Side-chain changes in an antibody Fv directed at a PAS domain-containing protein

The antibody Fv described here covers a surface of a PAS domain-containing protein built mainly from loops and helices, where exposed backbone lies among hydrophobic and charged side chains. All structures and outcomes are model predictions, and experiments might show otherwise.

Target sequence: MEKAEVIKAFHLMWDNYPESAMLIDKKRNIIAANKVAPSTGRIEGNKCALVEPLEQHKGCRAEEAWKNGEASYRKKVGKLGDVVSFWIPVDGYPDYLVHFSVGSIQKYEYNV

Starting Fv: VH: QVQLQQSGPDVVRPGVSVKISCKGSGYTFTDVYIHWVKQSHAKSLEWIGVIKPGDGITKYNQKFKGKAAITVDKSSSTAYLELARLTSEDSAIYYCASNKNMTLMNYWGQGTSVTVSS VL: DIVLTQSPATLSVTPGDSVSLSCRASQTIYEALHWYQQKSHESPRLLIKYAKTLESGIPSRFSGSGSGTDFTLSINSVETEDFGMYFCQQVYKVPLTFGAGTKLELK

Modelled complex:
């Protein structure tokens, strides 16, 4: 079915991403999570609200992406410096978003 | 020093409910997740559910929906497990466990024995 | 639900033996598996997190390996305080589930 197809594609593309990535539905359920995500508490079958910080703008960023059919993002200061989080609509599957961050669980350095 | 202190043993009749407490100390109560785990035998551990005390959000094992209710009292740093409509199958040791990460349980209470006497 | 199958159910050993305990998952859980020890009349104690990482304060004779569906807890040179139950737990998918345990006992 459509859901299974999206889940398969998510794992194909995101399993080796070095931070947490999740596929979420309109009810904010985590319907798939990449290899790294469990180490941050983000596992399949949970709701995002259980495992995400309680902030007044969190739901708005996901709602914004669904409303506009376009990626949304949020930048904040985290433990390791700046963190950018993204909510990206899945093309052709409007009930789903991919949610991930850059800089949340590791610091990226220039290579020599 | 992190400690989880649970309430003492209960012997109850079928059909009543019981409420088990788990008081935490040595950490910030709103920074952790509190899990409840049932052990019917030395070999049988079952995850009941989890609560995030800071915002009160819960997730239950579907098997325990309608049986178990997890709540917190932030002012006393105490989590509660209420078990409804007890039967002999509910006789077990119940543990609370915690960590800042929802997927880890490295601090455990001492366990609370519940015996449902027919 | 993800089923974890532990083997053997009981392992009888002499102190100084090296042993391996098996945990097999009904589907891939990548490395989202923990190991616990439970001694008689005690609460479970976290030993190994995320398949391979030793928890702080756990002796280095304990180690974990595996990924996907097959996982191993190894104890190099068993000591008398090691006897008890050992459980694996998956943390890949709700509901979190445990294996039925392996009893490590004195021969």
């Amino acid at each position: 079915m459509e859901k299974a197809e999206v889940i398969k594609a998510f794992h194909l593309m995101w399993d080796n991403y070095p931070e947490s990535a999740m596929l979420i539905d309109k009810k904010r359920n985590i319907i798939a999570a990449n290899k790294v995500a469990p180490s941050t508490g983000r596992i399949e079958g949970n709701k995002c609200a259980l495992v995400e910080p309680l902030e007044q703008h969190k739901g708005c960023r996901a709602e914004e992406a669904w409303k506009n059919g376009e990626a949304s993002y949020r930048k904040k200061v985290g433990k390791l410096g700046d963190v950018v989080s993204f909510w990206i609509p899945v093309d052709g599957y409007p009930d789903y978003l991919v949610h991930f961050s850059v800089g949340s669980i590791q610091k990226y350095e220039y290579n020599v | 020093q992190v400690q989880l202190q649970q309430s003492g043993p209960d012997v109850v009749r079928p059909g009543v409910s019981v409420k088990i407490s788990c008081k935490g100390s040595g950490y910030t109560f709103t920074d952790v997740y509190i899990h409840w785990v049932k052990q019917s035998h030395a070999k049988s551990l079952e995850w009941i559910g989890v609560i995030k005390p800071g915002d009160g959000i819960t997730k239950y094992n579907q098997k325990f929906k309608g049986k178990a209710a997890i709540t917190v009292d932030k002012s006393s740093s105490t989590a509660y497990l209420e078990l409804a409509r007890l039967t002999s199958e509910d006789s077990a040791i119940y543990y609370c466990a915690s960590n800042k990460n929802m997927t880890l349980m490295n601090y455990w209470g001492q366990g609370t024995s519940v015996t449902v006497s027919s | 639900d993800i089923v974890l199958t532990q083997s053997p159910a009981t392992l009888s050993v002499t102190p100084g033996d090296s042993v391996s305990l098996s945990c097999r998952a009904s589907q891939t859980i990548y490395e989202a598996l923990h190991w616990y020890q439970q001694k008689s009349h005690e609460s479970p104690r976290l030993l190994i997190k995320y398949a391979k990482t030793l928890e702080s304060g756990i002796p280095s004779r304990f180690s974990g390996s595996g990924s996907g569906t097959d996982f191993t807890l190894s104890i190099n040179s068993v000591e008398t305080e090691d006897f008890g139950m050992y459980f694996c737990q998956q943390v890949y998918k709700v509901p979190l589930t445990f294996g039925a345990g392996t009893k490590l006992e004195l021969k």

The prefixes H: and L: mark the binder's heavy and light chains, and unprefixed residues belong to the target. Numbering is sequential along each chain, not by an antibody scheme.

At the start, the heavy chain gathers around Leu50 and hydrogen-bonds to target backbone, while the light chain meets Asp15, Lys35, Pro38, Ser39 and the loop from Ile43 to Gly45. Each step modifies the current lead, initially this Fv, and its changes carry forward only if the variant becomes the lead.

Step 1 changes H:lysine 52 to valine, H:threonine 103 to aspartate and L:tyrosine 92 to histidine, and the predicted interface is far less stable. In the lead, H:Lys52 rests against Leu50, H:Thr103 hydrogen-bonds to the Pro38 backbone, and L:Tyr92 grazes the target. The variant cannot be placed reliably, so the cause is unresolved.

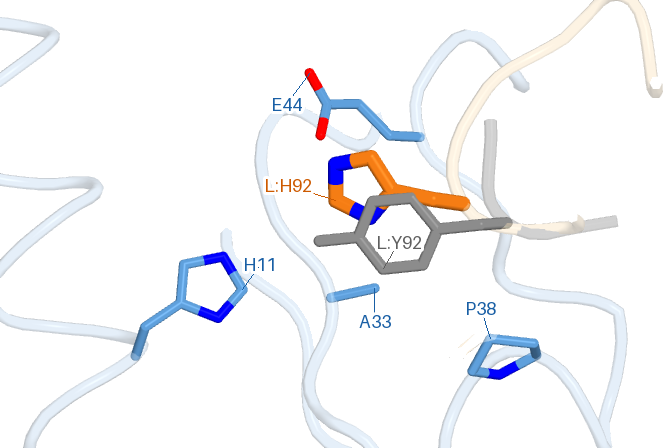
L:tyrosine 92 to histidine near His11, Ala33, Pro38 and Glu44, with the old side chain gray, the new one orange and target residues blue. Only one of the repeated predictions is pictured each time, with dashes for its possible hydrogen bonds; a bond that most other predictions lack is treated as absent in the text.

Step 2 changes L:tyrosine 30 to tryptophan, L:tyrosine 50 to histidine and L:tyrosine 92 to asparagine, which together appear to disfavor predicted binding. L:Trp30 still lies against Asp15 and Lys35 but lacks the hydrogen bond to Asp15, and L:His50 keeps the Ser39 contact. The smaller L:Asn92 no longer reaches His11 or Ala33. New contacts elsewhere, with Asn46 and Lys47, apparently do not compensate.

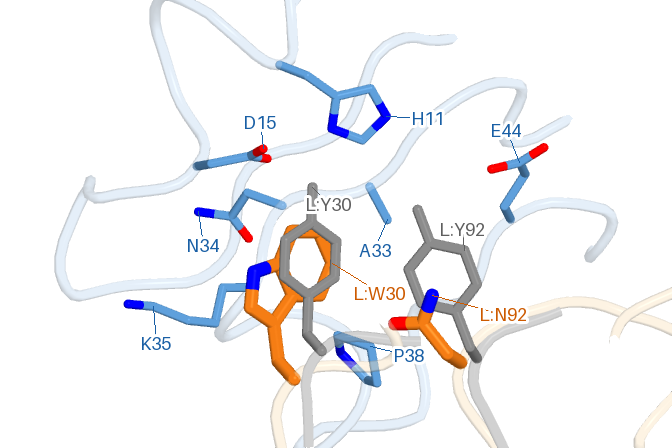
L:tyrosine 30 to tryptophan and L:tyrosine 92 to asparagine, with His11, Asp15, Lys35 and Pro38.

Step 3 changes L:tyrosine 50 to methionine and L:leucine 96 to methionine, and computed affinity is about the same as the current lead's. L:Met50 adds Pro38 to the Ser39 contact, and L:Met96 settles against Ile43, which leucine only skims. The extra packing brings no evident gain, and neither change is kept.

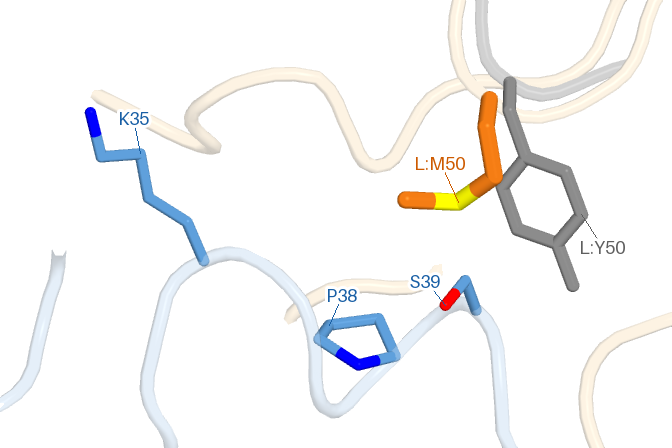
L:tyrosine 50 to methionine beside Lys35, Pro38 and Ser39.

Step 4 changes H:methionine 102 to leucine, L:tyrosine 50 to methionine and L:leucine 96 to phenylalanine, and the prediction is strongly unfavorable. No dependable binding geometry emerges. H:Met102 and L:Leu96 both lie by Ile43 in the lead, so branching or added bulk may crowd that spot, whereas L:Met50 is tolerated in step 3.

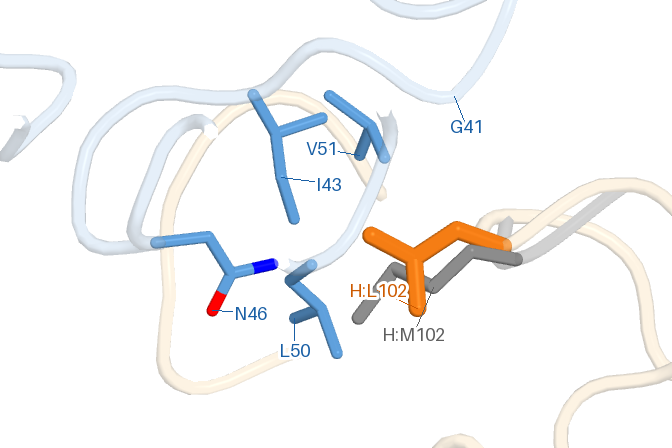
H:methionine 102 to leucine among Gly41, Ile43 and Leu50.

Step 5 changes H:valine 50 to leucine, L:tyrosine 30 to arginine and L:valine 94 to aspartate, leaving the modelled interface plausibly less stable. H:Leu50, like the valine, hardly reaches the target. L:Arg30 forms a salt bridge with Asp15 and a hydrogen bond to His11 but leaves Lys35. L:Asp94 and H:Met102 both lack the earlier packing against Ile43, a hydrophobic loss that may outweigh the polar gains.

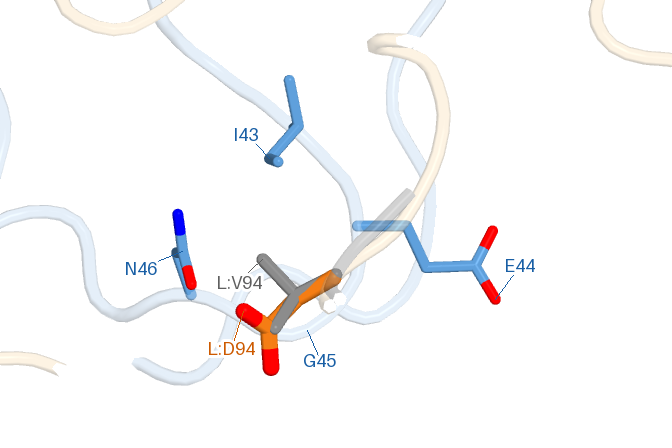
L:valine 94 to aspartate along Ile43, Glu44, Gly45 and Asn46.

Step 6 changes H:tyrosine 33 to phenylalanine, L:tyrosine 50 to arginine and L:valine 94 to asparagine, a set predicted to disfavor binding. L:Arg50 stays on Ser39, and L:Asn94 adds a hydrogen bond to Asn46. H:Phe33 contacts Leu50 and Val51 but has no hydroxyl to bond to the Leu50 backbone, a possible cost that this step does not isolate.

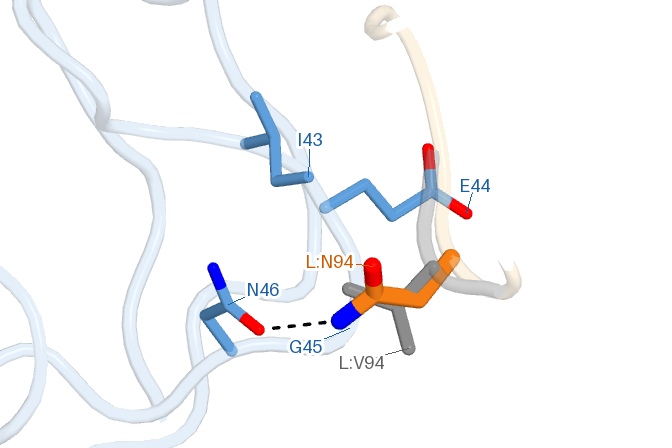
L:valine 94 to asparagine beside Ile43, Gly45 and Asn46.

Step 7 changes H:aspartate 55 to glycine, H:lysine 59 to arginine and L:tyrosine 30 to leucine, and expected affinity is much lower than the lead's. Beforehand, H:Asp55 sits at the fringe near Ala49, H:Lys59 hydrogen-bonds to the Gly45 backbone, and L:Tyr30 bonds to Asp15. The variant's placement is too uncertain to show which change matters.

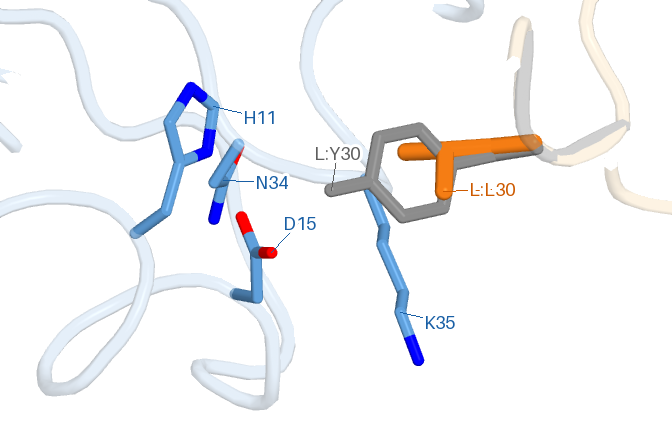
L:tyrosine 30 to leucine, overlaid on the lead's pose near Asp15 and Lys35.

Step 8 changes only L:tyrosine 92 to leucine, with a strongly unfavorable predicted effect. The tyrosine lightly touches His11, Ala33, Pro38, Ile43 and Glu44, while leucine falls short of His11 and Ala33. Such faint contacts do not explain so large an effect, though a broad, flat ring may fit here better than a branched chain.

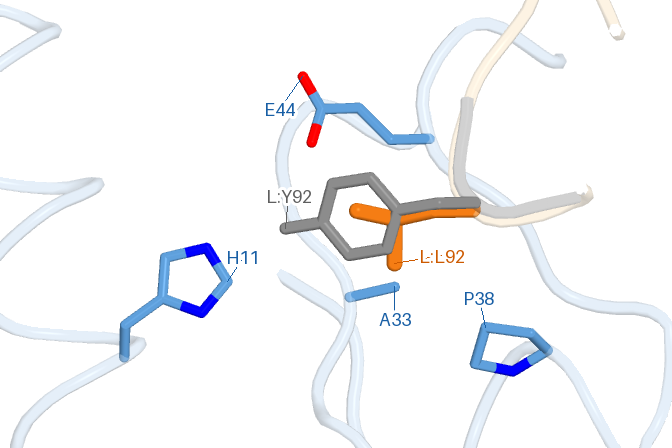
L:tyrosine 92 to leucine among His11, Ala33, Pro38 and Glu44.

Step 9 changes H:isoleucine 57 to leucine, L:lysine 93 to aspartate and L:leucine 96 to isoleucine, and the computed interface is far less stable. In the lead, H:Ile57 covers Ala49 and Leu50, and L:Lys93 forms a salt bridge with Glu44. Aspartate could repel that glutamate, but there is no trustworthy model of the complex to check this against.

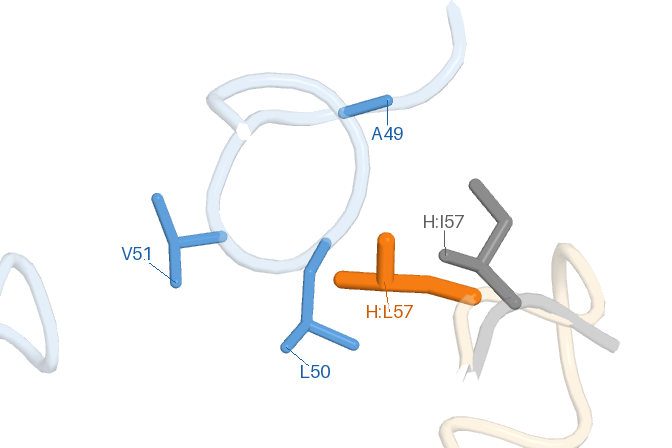
H:isoleucine 57 to leucine, overlaid on the lead's pose near Ala49, Leu50 and Val51.

Step 10 changes H:asparagine 101 to threonine, which on its own appears to favor predicted binding. The asparagine's hydrogen bonds to the Ser39 and Gly41 backbone give way to glancing contacts, while H:Thr103 gains packing against Ile43. Those bonds seem dispensable, and the binder loop may sit better without them. This variant becomes the current lead.

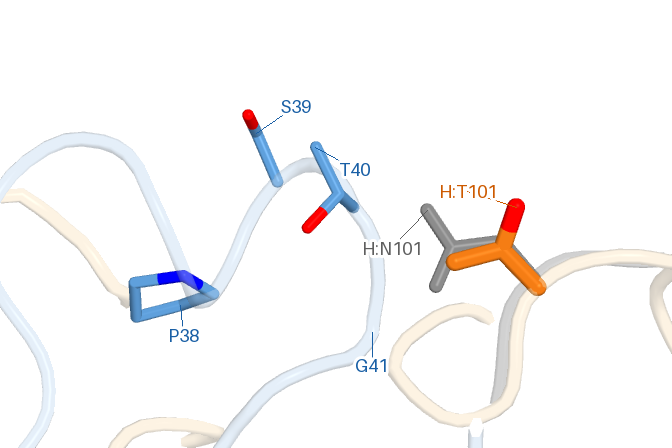
H:asparagine 101 to threonine beside Ser39, Thr40 and Gly41.

Step 11 changes L:tyrosine 30 to leucine and L:valine 94 to serine, and modelled affinity is higher than the lead's. L:Leu30 gives up the Asp15 hydrogen bond yet stays against Asp15 and Lys35. The small, polar L:Ser94 keeps the backbone bond with Glu44 and trades Ile43 packing for a hydrogen bond to Asn46. Elsewhere, H:Thr103 leaves Ile43, H:Met102 gains Gly41 and Leu50, and L:Glu31 reaches Lys35. Both changes carry forward, with their separate contributions unknown.

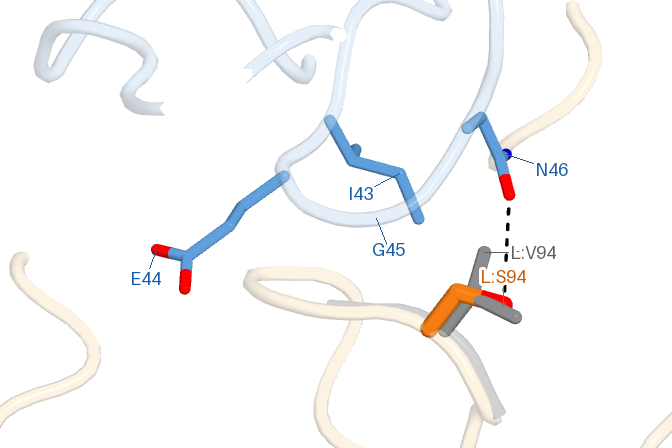
L:valine 94 to serine along Ile43, Glu44, Gly45 and Asn46.

Step 12 changes H:threonine 101 to isoleucine, L:tyrosine 50 to valine and L:tyrosine 92 to phenylalanine, and the prediction is favorable. In the current lead, H:Thr101 now rests on Thr40, L:Tyr50 hydrogen-bonds to the Pro38 backbone, and L:Tyr92 bonds to His11. The tyrosines' side-chain bonds disappear, but H:Ile101 stays on Thr40, L:Val50 contacts Ser39, and L:Phe92 retains a backbone bond with Glu44. The contacts do not explain the gain, although nonpolar groups may cost less to bury. All three changes join the lead.

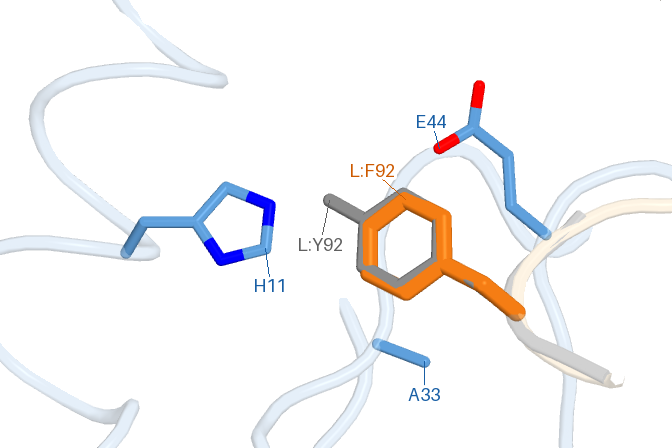
L:tyrosine 92 to phenylalanine near His11, Ala33 and Glu44.

Step 13 changes H:lysine 59 to arginine and H:threonine 103 to phenylalanine, after which the interface is expected to be much less stable. The original residues hydrogen-bond to the backbone of Gly45 and Pro38, respectively. The variant finds no convincing orientation, perhaps because larger side chains fit poorly so close to the target's main chain.

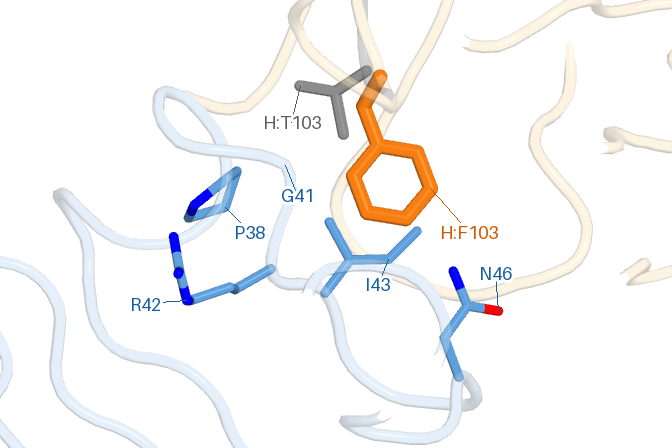
H:threonine 103 to phenylalanine, overlaid on the lead's pose near Pro38, Gly41 and Ile43.

Step 14 changes H:lysine 52 to valine, H:threonine 103 to histidine and L:lysine 93 to arginine, which together strongly disfavor computed binding. The new contacts cannot be assigned with confidence. Arginine preserves the charge facing Glu44, but valine cannot replace the hydrogen bonds H:Lys52 now makes to the Ala49 and Glu52 backbone, and histidine may crowd Gly41.

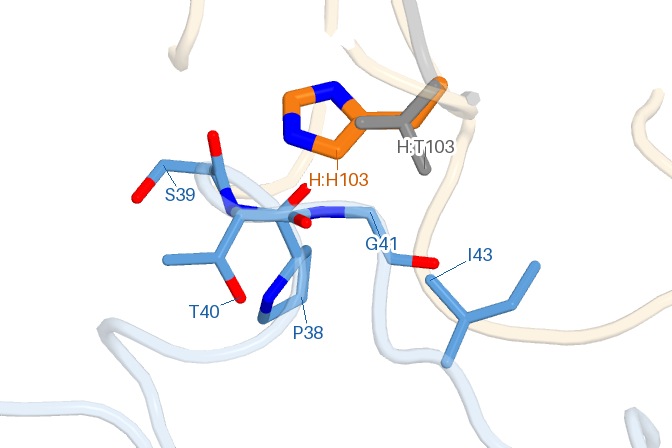
H:threonine 103 to histidine, overlaid on the lead's pose near Pro38 and Gly41.

Step 15 changes H:tyrosine 33 to aspartate and L:phenylalanine 92 to tyrosine, and predicted affinity falls far below the lead's. The complex has no well-defined arrangement. Since earlier leads accommodate L:Tyr92, the likelier cause is a charged group replacing the ring that lies on Leu50, though that change is not tested alone.

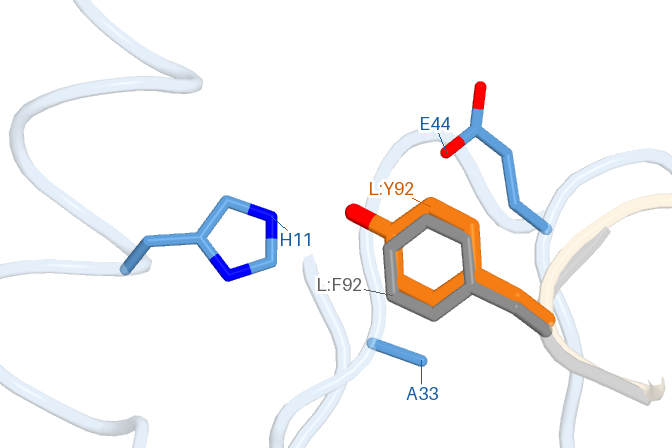
L:phenylalanine 92 to tyrosine near His11, Ala33 and Glu44.

Step 16 changes only L:phenylalanine 92 to threonine, and the modelled effect is unfavorable. The backbone bond with Glu44 survives, so the contacts leave the decline unexplained. Together with step 8, it suggests that the aromatic ring fills space or supports its own loop.

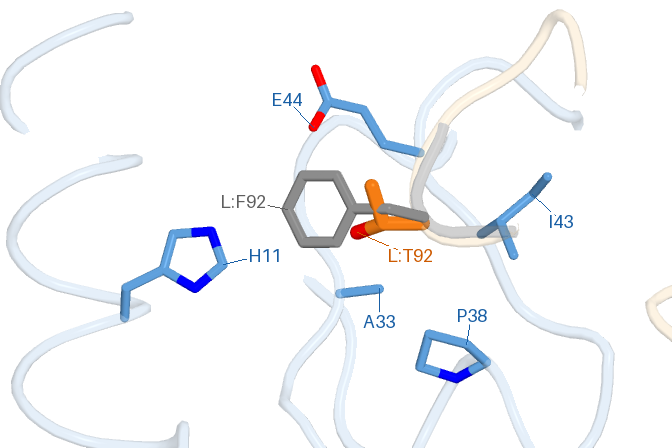
L:phenylalanine 92 to threonine among His11, Pro38, Ile43 and Glu44.

Step 17 changes H:lysine 52 to asparagine and L:leucine 30 to glycine, and the predicted interface is plausibly less stable. The shorter H:Asn52 loses the bonds to Ala49 and Glu52 and only brushes Leu50 and Pro53. L:Gly30 has no side chain to cover Asp15 and Lys35. L:Glu31 also leaves Lys35 and L:Phe92 loses its Glu44 bond, suggesting that both chains loosen.

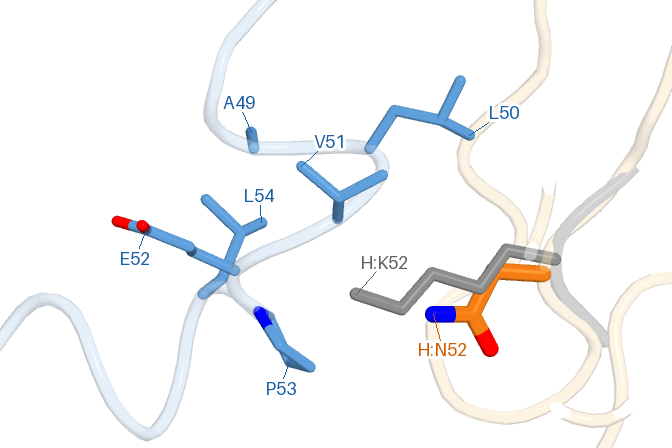
H:lysine 52 to asparagine beside Ala49, Leu50, Glu52 and Pro53.

The best design overall is the lead from step 12, which has a confidently modelled interface and is predicted to bind far better than the starting Fv. It differs from the start by H:Ile101, L:Leu30, L:Val50, L:Phe92 and L:Ser94.

Final Fv: VH: QVQLQQSGPDVVRPGVSVKISCKGSGYTFTDVYIHWVKQSHAKSLEWIGVIKPGDGITKYNQKFKGKAAITVDKSSSTAYLELARLTSEDSAIYYCASNKIMTLMNYWGQGTSVTVSS VL: DIVLTQSPATLSVTPGDSVSLSCRASQTILEALHWYQQKSHESPRLLIKVAKTLESGIPSRFSGSGSGTDFTLSINSVETEDFGMYFCQQVFKSPLTFGAGTKLELK

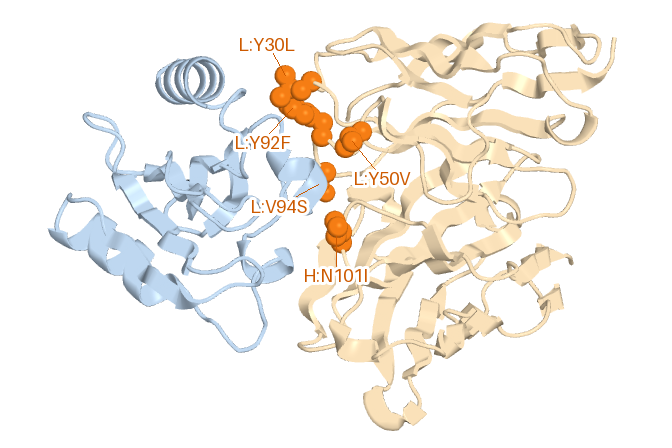
The final complex, with the target pale blue, the binder pale orange and side chains that differ from the start as orange spheres.

The predictions favor a binder that covers Leu50 and Ile43 while hydrogen-bonding to nearby backbone. H:Ile57 and H:Met102 supply hydrophobic packing, and the hydroxyls of H:Tyr33 and H:Thr103 and the long side chains of H:Lys52 and H:Lys59 supply the bonds. Along the loop from Glu44 to Asn46, the preferred combination is aromatic L:Phe92, positive L:Lys93 and small, polar L:Ser94. Aliphatic side chains suffice at H:Ile101, L:Leu30 and L:Val50.

The clearest thing to avoid is losing the six-membered ring at L:92. Evidence from combined changes also argues against bulk or charge at H:103, shorter side chains at H:52, arginine at H:59, and aspartate at H:33 or L:93. Added hydrogen bonds or packing do not by themselves ensure better predicted binding.